# Side-chain chemistry at a minibinder interface with a Rickettsiales sulfurtransferase

The site considered here, on a sulfurtransferase from a Rickettsiales bacterium, mixes proline and aromatic rings with acidic and basic side chains. A binder must cover the nonpolar surfaces while accommodating polar groups that are costly to remove from water. The binder is a helical miniprotein of 90 residues, and each variant is compared with the best design so far. Every structure, and every gain, loss or lack of change in binding, is a computational estimate, not a measurement.

Target sequence: MGQSLANPLSGISPTYAGDLSPNEAWQFLSDHPHAQLIDVRTQPEWLFTGTANLSALGRATHTICWKTYPAFEVDPHFVEKVKAAVPDTNVPLLFLCKTGGRSLDAACAMTQAGYSECYNIAEGYEGAQDANGQRGTTSGWKAAGLPWEQA

Starting binder sequence: DPVLRRLYRQLERLKTSTAKKMQPLLKQLEKLQKQYRKYKKQGNKKQAAKTKKQIMAVLKKMLQVLDEHEEKAYVIMIQIAAYFIKNYLQ

Backbone model:
Amino acid sequence: MGQSLANPLSGISPTYAGDLSPNEAWQFLSDHPHAQLIDVRTQPEWLFTGTANLSALGRATHTICWKTYPAFEVDPHFVEKVKAAVPDTNVPLLFLCKTGGRSLDAACAMTQAGYSECYNIAEGYEGAQDANGQRGTTSGWKAAGLPWEQA
Amino acid sequence: DPVLRRLYRQLERLKTSTAKKMQPLLKQLEKLQKQYRKYKKQGNKKQAAKTKKQIMAVLKKMLQVLDEHEEKAYVIMIQIAAYFIKNYLQ
Repeated sequence: MGQSLANPLSGISPTYAGDLSPNEAWQFLSDHPHAQLIDVRTQPEWLFTGTANLSALGRATHTICWKTYPAFEVDPHFVEKVKAAVPDTNVPLLFLCKTGGRSLDAACAMTQAGYSECYNIAEGYEGAQDANGQRGTTSGWKAAGLPWEQA
Repeated sequence: DPVLRRLYRQLERLKTSTAKKMQPLLKQLEKLQKQYRKYKKQGNKKQAAKTKKQIMAVLKKMLQVLDEHEEKAYVIMIQIAAYFIKNYLQ
């Protein structure tokens, strides 16, 4: 149930470059030194569950919220903030959220803003719940064994 | 379209409900973070560790509110998508 449907029509027309699994995203970042990872979750999520660690690839994860508190509404300045962080629209952007929903919306928004290669990391950081209701064990960045850190 | 207007109104009510739950948690988090920084600067490791546990408890509550919001928003958005596909993409 962690899938985003903020724009339910985005999956009907190709409006972004596509989905990547966490391992495919790591490989893409490894093969494309200019590509950037953008975590679009919220600060409580970053603090509580950690963030992806790209230091082995010589990069840092950008943390730019798609939705903001208290109402959990889409940030009207999201596109502007991404452009400020990564102004070259030819740089590939990989979007990561909890389970792949918000990051799909973010990928679509940046594609509409003129970025030529925006990918969604479909399983997200935490991934789906397992049989015991726990995340991070069956899918997602953590379950894939990819580097992450916690403050 | 009155059906779409009603569905988007439901989404707005959800956002208001989420904000009412989240606002006191945000205030509590800000207070505890200030407290934590104070104890860390004083070298008071015992009180800093206690405050960090309180911060983690507040963060857990905030994540529960977030999960609830996303679950309810998903249901509304599916209804919007189904209605739009049926009535506007034929």

The binder's first helix lies along the target loop from Tyr69 to Glu73. Its second helix crosses the target's helical Pro44, Glu45, Leu47 and Phe48, passes Phe72, and reaches toward the N-terminal segment. Swaps always use binder numbering.

## The target's Tyr69 loop and Phe48 patch

The A19K swap lengthens a first-helix alanine whose methyl group rests against the target's Pro70 and Ala71. Predicted affinity decreases sharply. The lysine touches the same residues, and binder Met62 gains contact with target Tyr69, but the new charge finds no partner. A long, charged side chain probably fits poorly where the helix approaches this nonpolar turn.

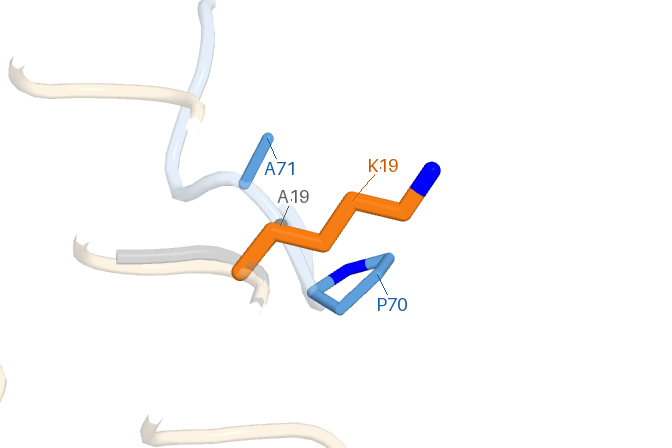
A19K beside target Pro70 and Ala71, with the old side chain in gray, the new one in orange and target residues in blue. In every panel, a dashed line is a polar contact in that particular model; the discussion ignores those that don't recur across predictions.

In K15R/M22R, arginine replaces both a lysine that forms a salt bridge with target Glu73 and a methionine that lies against target Tyr69 and Pro70. The result is a large predicted loss, and the binder can no longer be placed reliably. Arginine could in principle preserve the salt bridge, so a charge against the rings is the more obvious suspect, although the swaps are not separated.

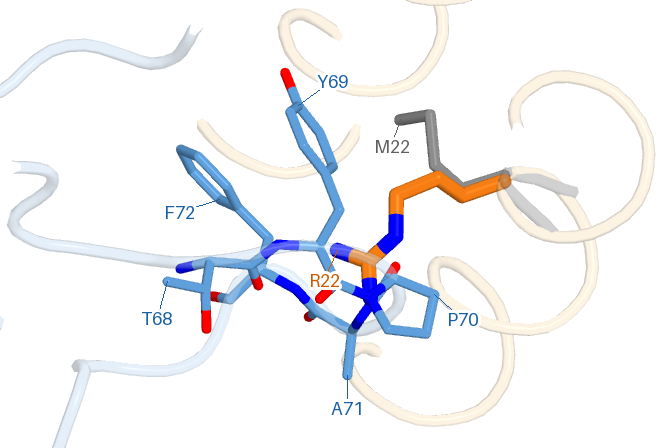
M22R, overlaid on the earlier design's pose, with the target loop from Thr68 to Phe72.

K15E/L59F reverses the charge of that lysine and enlarges Leu59, a second-helix residue nestled among the target's Pro44, Leu47 and Phe48. This variant is a much poorer predicted binder, with no dependable binding geometry. Repulsion from target Glu73, crowding by the new ring, or both could be responsible.

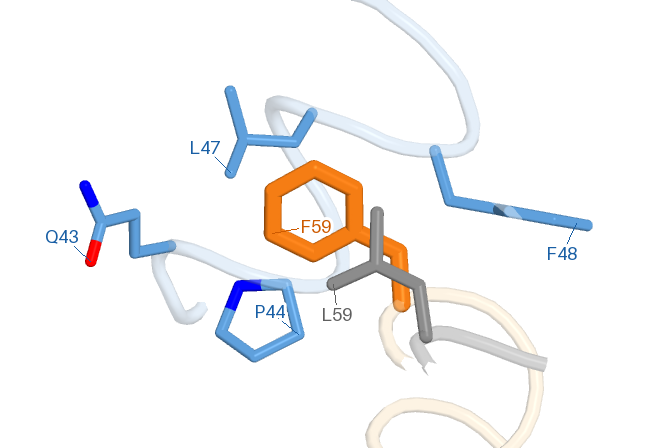
L59F, overlaid on the earlier design's pose, near target Gln43, Pro44, Leu47 and Phe48.

K15G/L63T removes the lysine side chain altogether and shortens Leu63, which contacts the target's Pro44, Glu45 and Phe48. The pair is predicted to diminish binding greatly, leaving the arrangement of the complex uncertain. Glycine cannot form the salt bridge and tends to destabilize helices, while threonine offers less nonpolar surface than leucine. Either could matter, and Lys15 is never changed alone.

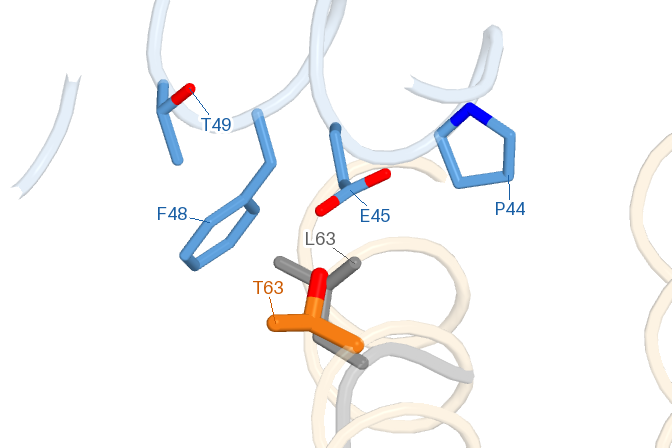
L63T, overlaid on the earlier design's pose, near target Pro44, Glu45, Phe48 and Thr49.

L59Y, a single swap, returns to the leucine among target Pro44, Leu47 and Phe48. It is predicted to be deleterious. Tyrosine keeps Pro44 and Leu47 but loses Phe48. Binder Met62 gains target Tyr69, while the salt bridge from binder Lys15 to target Glu73 breaks. An aromatic ring may shift the binder in a space better shaped for leucine, which would also fit the phenylalanine variant.

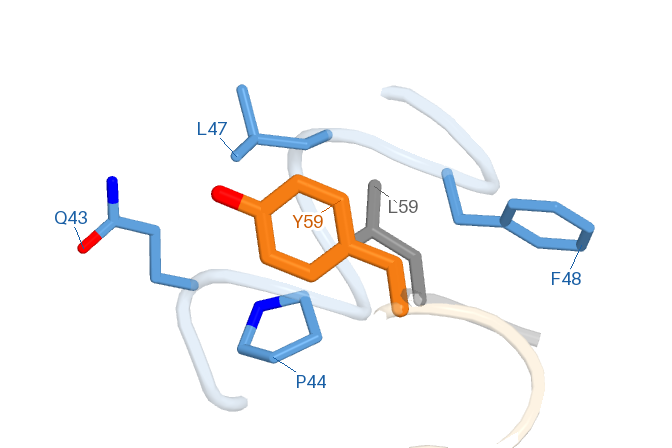
L59Y with target Gln43, Pro44, Leu47 and Phe48.

A19I/L89Q alters the alanine facing target Pro70 and Ala71, together with a leucine in the binder's tail that has no persistent target contact. A steep predicted loss follows, and no trustworthy complex emerges. Isoleucine's branch close to the backbone plausibly crowds the target loop, although an effect of the tail swap cannot be excluded.

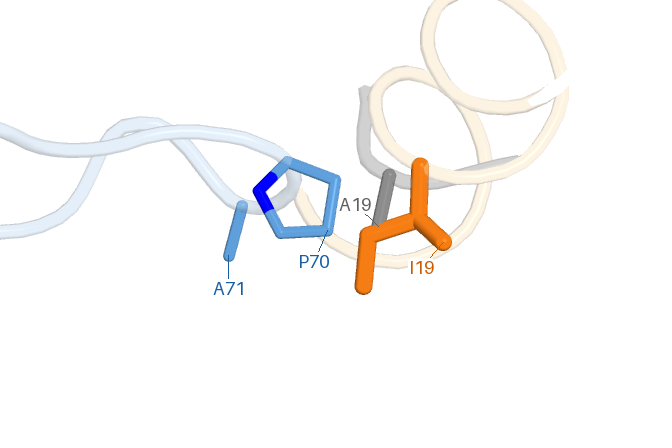
A19I with target Pro70 and Ala71.

## Around the target's Glu45 and Phe72

L66Y places an aromatic ring on the second helix, where leucine contacts the target's Glu45 and Phe72. Predicted affinity decreases drastically. Without a reliable model of the complex, the new contacts are unknown, but tyrosine may be too large and rigid for this space.

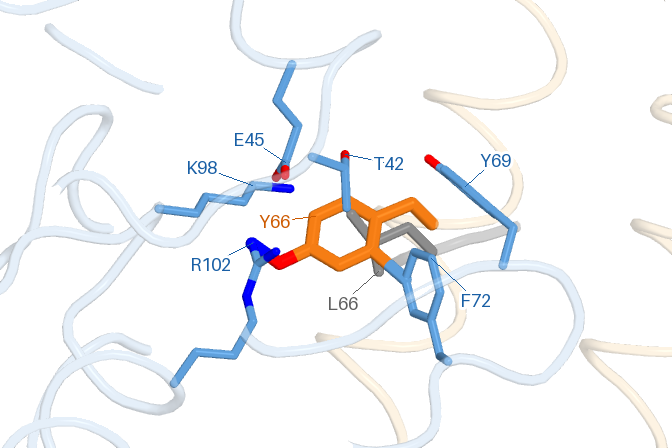
L66Y amid target Thr42, Glu45, Tyr69, Phe72, Lys98 and Arg102.

L66Q replaces the same leucine, beside target Glu45 and Phe72, with an amide of similar size. This swap is predicted to boost binding. Glutamine retains Phe72 and forms hydrogen bonds with the target's Thr42, Glu45 and Tyr69, while binder Met62 also gains Tyr69. The slender, flexible side chain probably satisfies polar groups that leucine could only cover, without tyrosine's bulk. This variant becomes the best design so far, and Gln66 is carried forward.

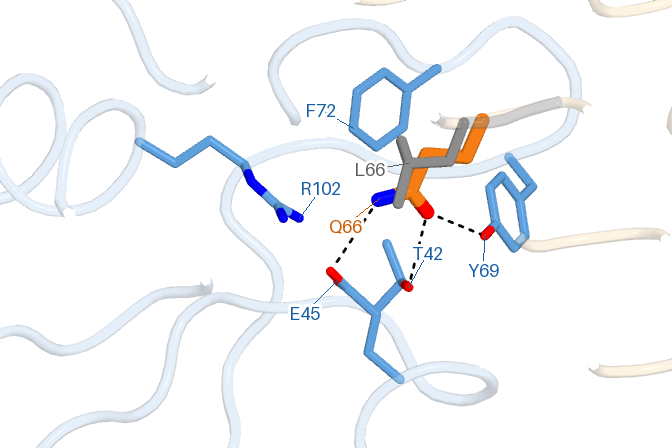
L66Q with target Thr42, Glu45, Tyr69, Phe72 and Arg102.

## The target's N-terminal segment and nearby loops

M77Y/F84I changes the far end of the second helix, where Met77 now touches target Leu5 and Ala6 and Phe84 touches target Leu9. The combination is predicted to be neutral and is not retained. Tyrosine keeps the methionine's partners, whereas isoleucine only grazes target Pro8. This edge seems tolerant, unless the two effects cancel.

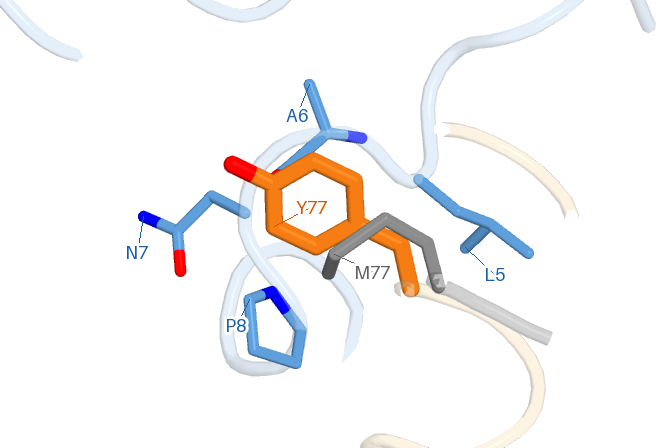
M77Y along target Leu5, Ala6, Asn7 and Pro8.

A19L tests another side chain in place of the alanine against target Pro70 and Ala71. The variant is a poorer predicted binder. Leucine keeps both partners, but binder Tyr74 and Met77 lose target Gln3 and Leu5, respectively, and binder Glu12 moves away from the like-charged target Glu73. Since lysine, isoleucine and leucine all appear in poorer variants, limited room is a likelier common explanation than charge.

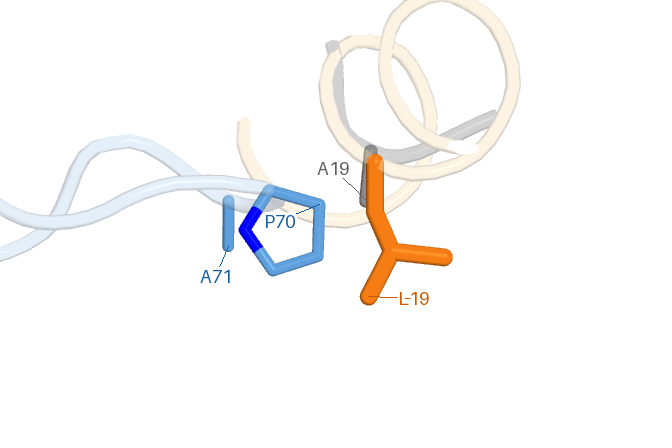
A19L with target Pro70 and Ala71.

M62G removes a second-helix side chain that spans the target's Pro44 and Tyr69. Binding is predicted to diminish severely, and the binder's position becomes uncertain. Glycine presumably leaves a gap between these two parts of the site and may also loosen the helix.

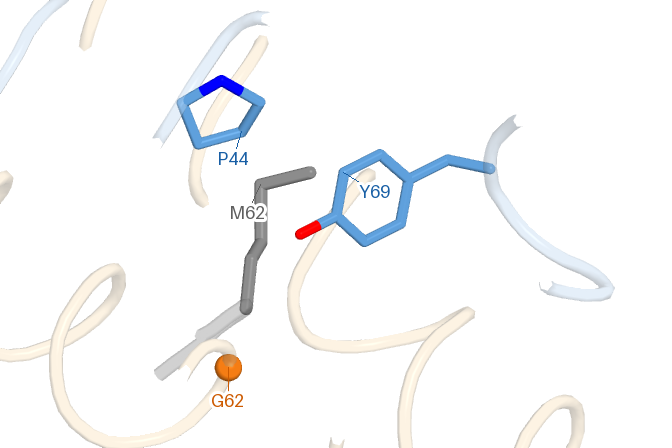
M62G with target Pro44 and Tyr69.

Y8A/Y74I replaces first-helix Tyr8, which has no lasting target contact at this stage, and second-helix Tyr74, which touches target Gln3. Predicted affinity is essentially unchanged, so both tyrosines stay. Neither replacement holds a target contact, binder Phe84 loses target Leu9, and binder Glu12 again leaves target Glu73. These peripheral contacts appear to contribute little overall.

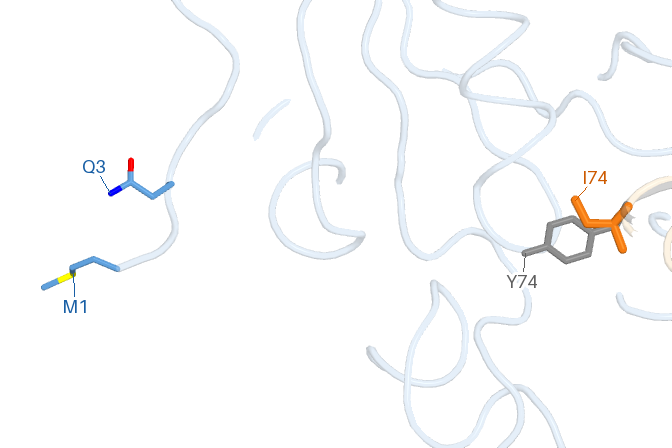
Y74I near target Met1 and Gln3.

E70D shortens an acidic second-helix residue that lies against target Phe72. Its starting salt bridge with target Arg102 is not evident in the best design so far. The swap brings no appreciable predicted gain or loss and is set aside. Aspartate still reaches Phe72, suggesting that either length suffices. The binder's Glu12, Tyr74 and Met77 lose the same neighbors as in A19L, so those changes alone are unlikely to explain that variant's result.

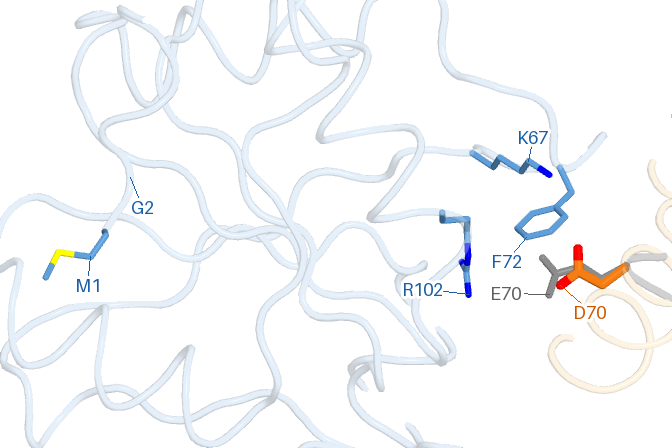
E70D with target Met1, Gly2, Lys67, Phe72 and Arg102.

## The target's Tyr69, Pro70 and Phe48 rings

M22F/E71D exchanges the methionine against target Tyr69 and Pro70 for a ring, and shortens a second-helix glutamate with no stable target partner. The outcome is a predicted loss. Phenylalanine keeps both contacts and aspartate makes none, while binder Glu70 gains a salt bridge with target Lys67 and binder Glu12 leaves target Glu73. These contacts do not explain the decline. Methionine may conform better to the loop, or aspartate may weaken the helix.

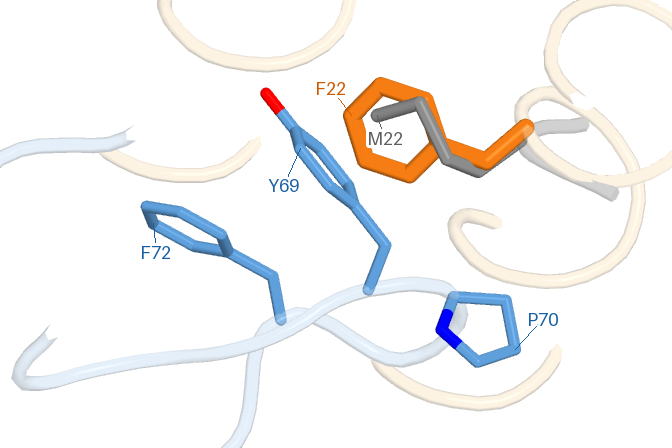
M22F with target Tyr69, Pro70 and Phe72.

K60R preserves the charge of a second-helix lysine that leans on target Phe48. It is predicted to be neutral and is not adopted. Arginine keeps that contact, probably because either long side chain can lie along the ring. Nearby, binder Met56 gains target Leu47, while binder Leu59 and Met62 lose target Pro44. Binder Glu70 also approaches the like-charged target Glu45, and binder Tyr74 leaves target Gln3.

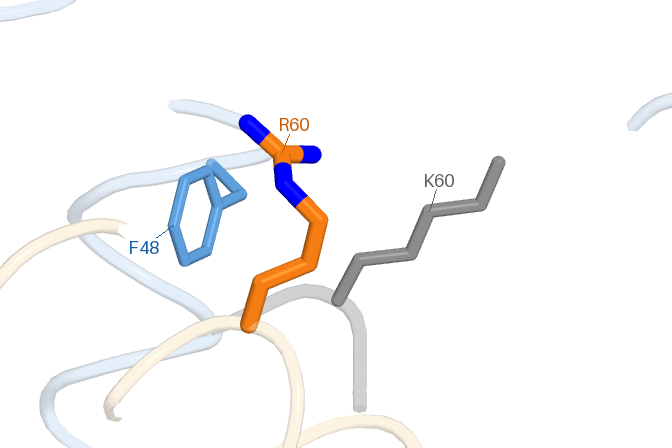
K60R beside target Phe48.

L26F enlarges a first-helix leucine that contacts the target's Tyr69 and Pro70. Predicted affinity decreases. Phenylalanine loses Pro70 and merely brushes target Gln43 and Tyr69, and binder Glu12 moves away from target Glu73. The ring apparently cannot settle where the smaller aliphatic side chain sits.

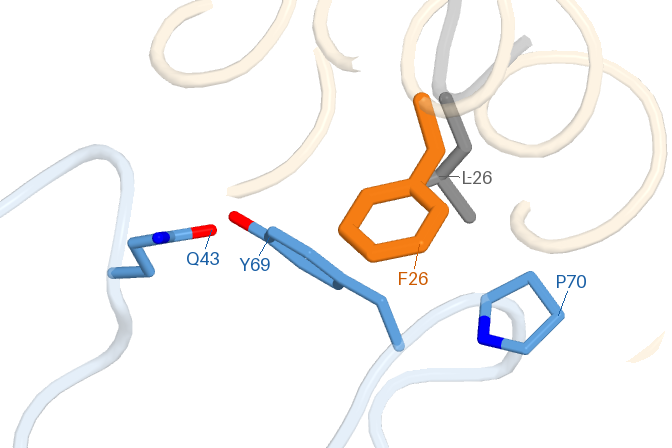
L26F with target Gln43, Tyr69 and Pro70.

L26I/A73E replaces that leucine with its isomer and puts glutamate in place of the binder's second-helix Ala73, which has no regular target contact. The pair is predicted to be beneficial. Isoleucine keeps target Tyr69 and Pro70, and the binder's new Glu73 forms a salt bridge with target Lys67. Binder Glu12 leaves the target's own Glu73, and binder Tyr74 and Met77 release target Gln3 and Leu5. The new charge pair is a plausible source of the gain, but a better fit by isoleucine could also contribute. Both swaps are kept.

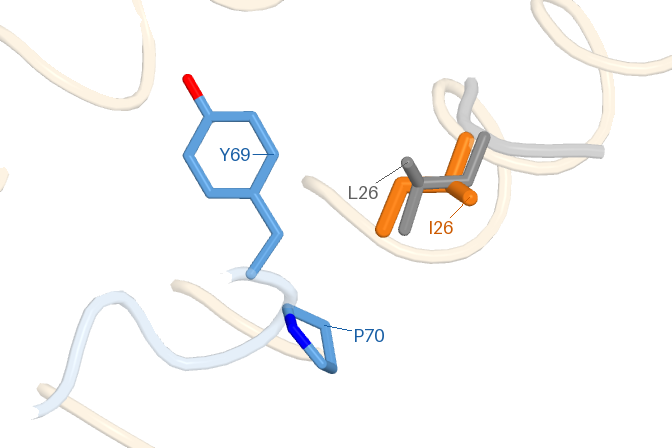
L26I with target Tyr69 and Pro70.

## The resulting interface

The best design overall carries L26I/L66Q/A73E. It is a far better predicted binder than the starting design, and its interface is modelled with confidence. At the edge of this model, binder Tyr8 touches target Leu5 and hydrogen bonds to the backbone of Ala6, binder Met77 and Ile80 meet target Pro8, and binder Phe84 meets target Leu9.

Final binder sequence: DPVLRRLYRQLERLKTSTAKKMQPLIKQLEKLQKQYRKYKKQGNKKQAAKTKKQIMAVLKKMLQVQDEHEEKEYVIMIQIAAYFIKNYLQ

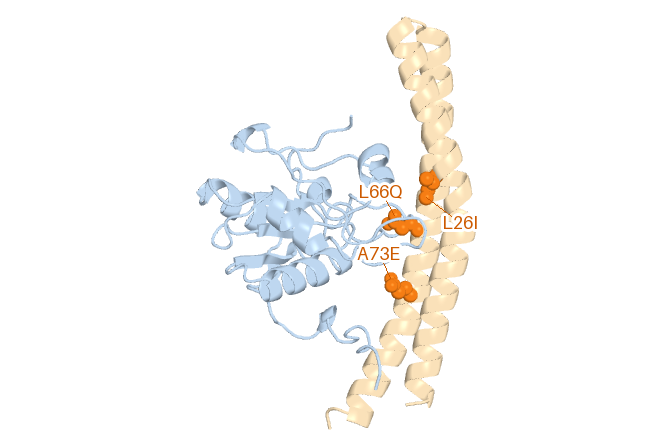
The whole final complex, with the target in pale blue, the binder in pale orange and side chains that differ from the start as orange spheres.

## What the target asks of a binder

The predictions favor closely fitted nonpolar side chains against the target's rings. On the binder's first helix, this means a small alanine at 19 against target Pro70 and Ala71, with methionine at 22 and isoleucine or leucine at 26 against Tyr69 and Pro70. On the second, it means Leu59 and Leu63 over target Pro44 and Phe48, with Met62 spanning Pro44 and Tyr69. The evidence for positions 22 and 63 comes only from paired swaps.

The clearest single predicted gain comes from glutamine at binder position 66, which hydrogen bonds to target Thr42, Glu45 and Tyr69. Complementary charges surround it in the favored design: binder Lys15, Asp67, Glu70 and Glu73 pair with target Glu73, Lys98, Arg102 and Lys67, respectively, though their individual contributions are unresolved. Conservative swaps at binder positions 60 and 70 appear tolerated, as does some variation facing the target's N-terminal segment.

The predictions argue against enlarging binder position 19, placing aromatic rings at 26, 59 or 66, and removing the side chain at 62. Less certainly, they also disfavor replacing Lys15, Met22 or Leu63.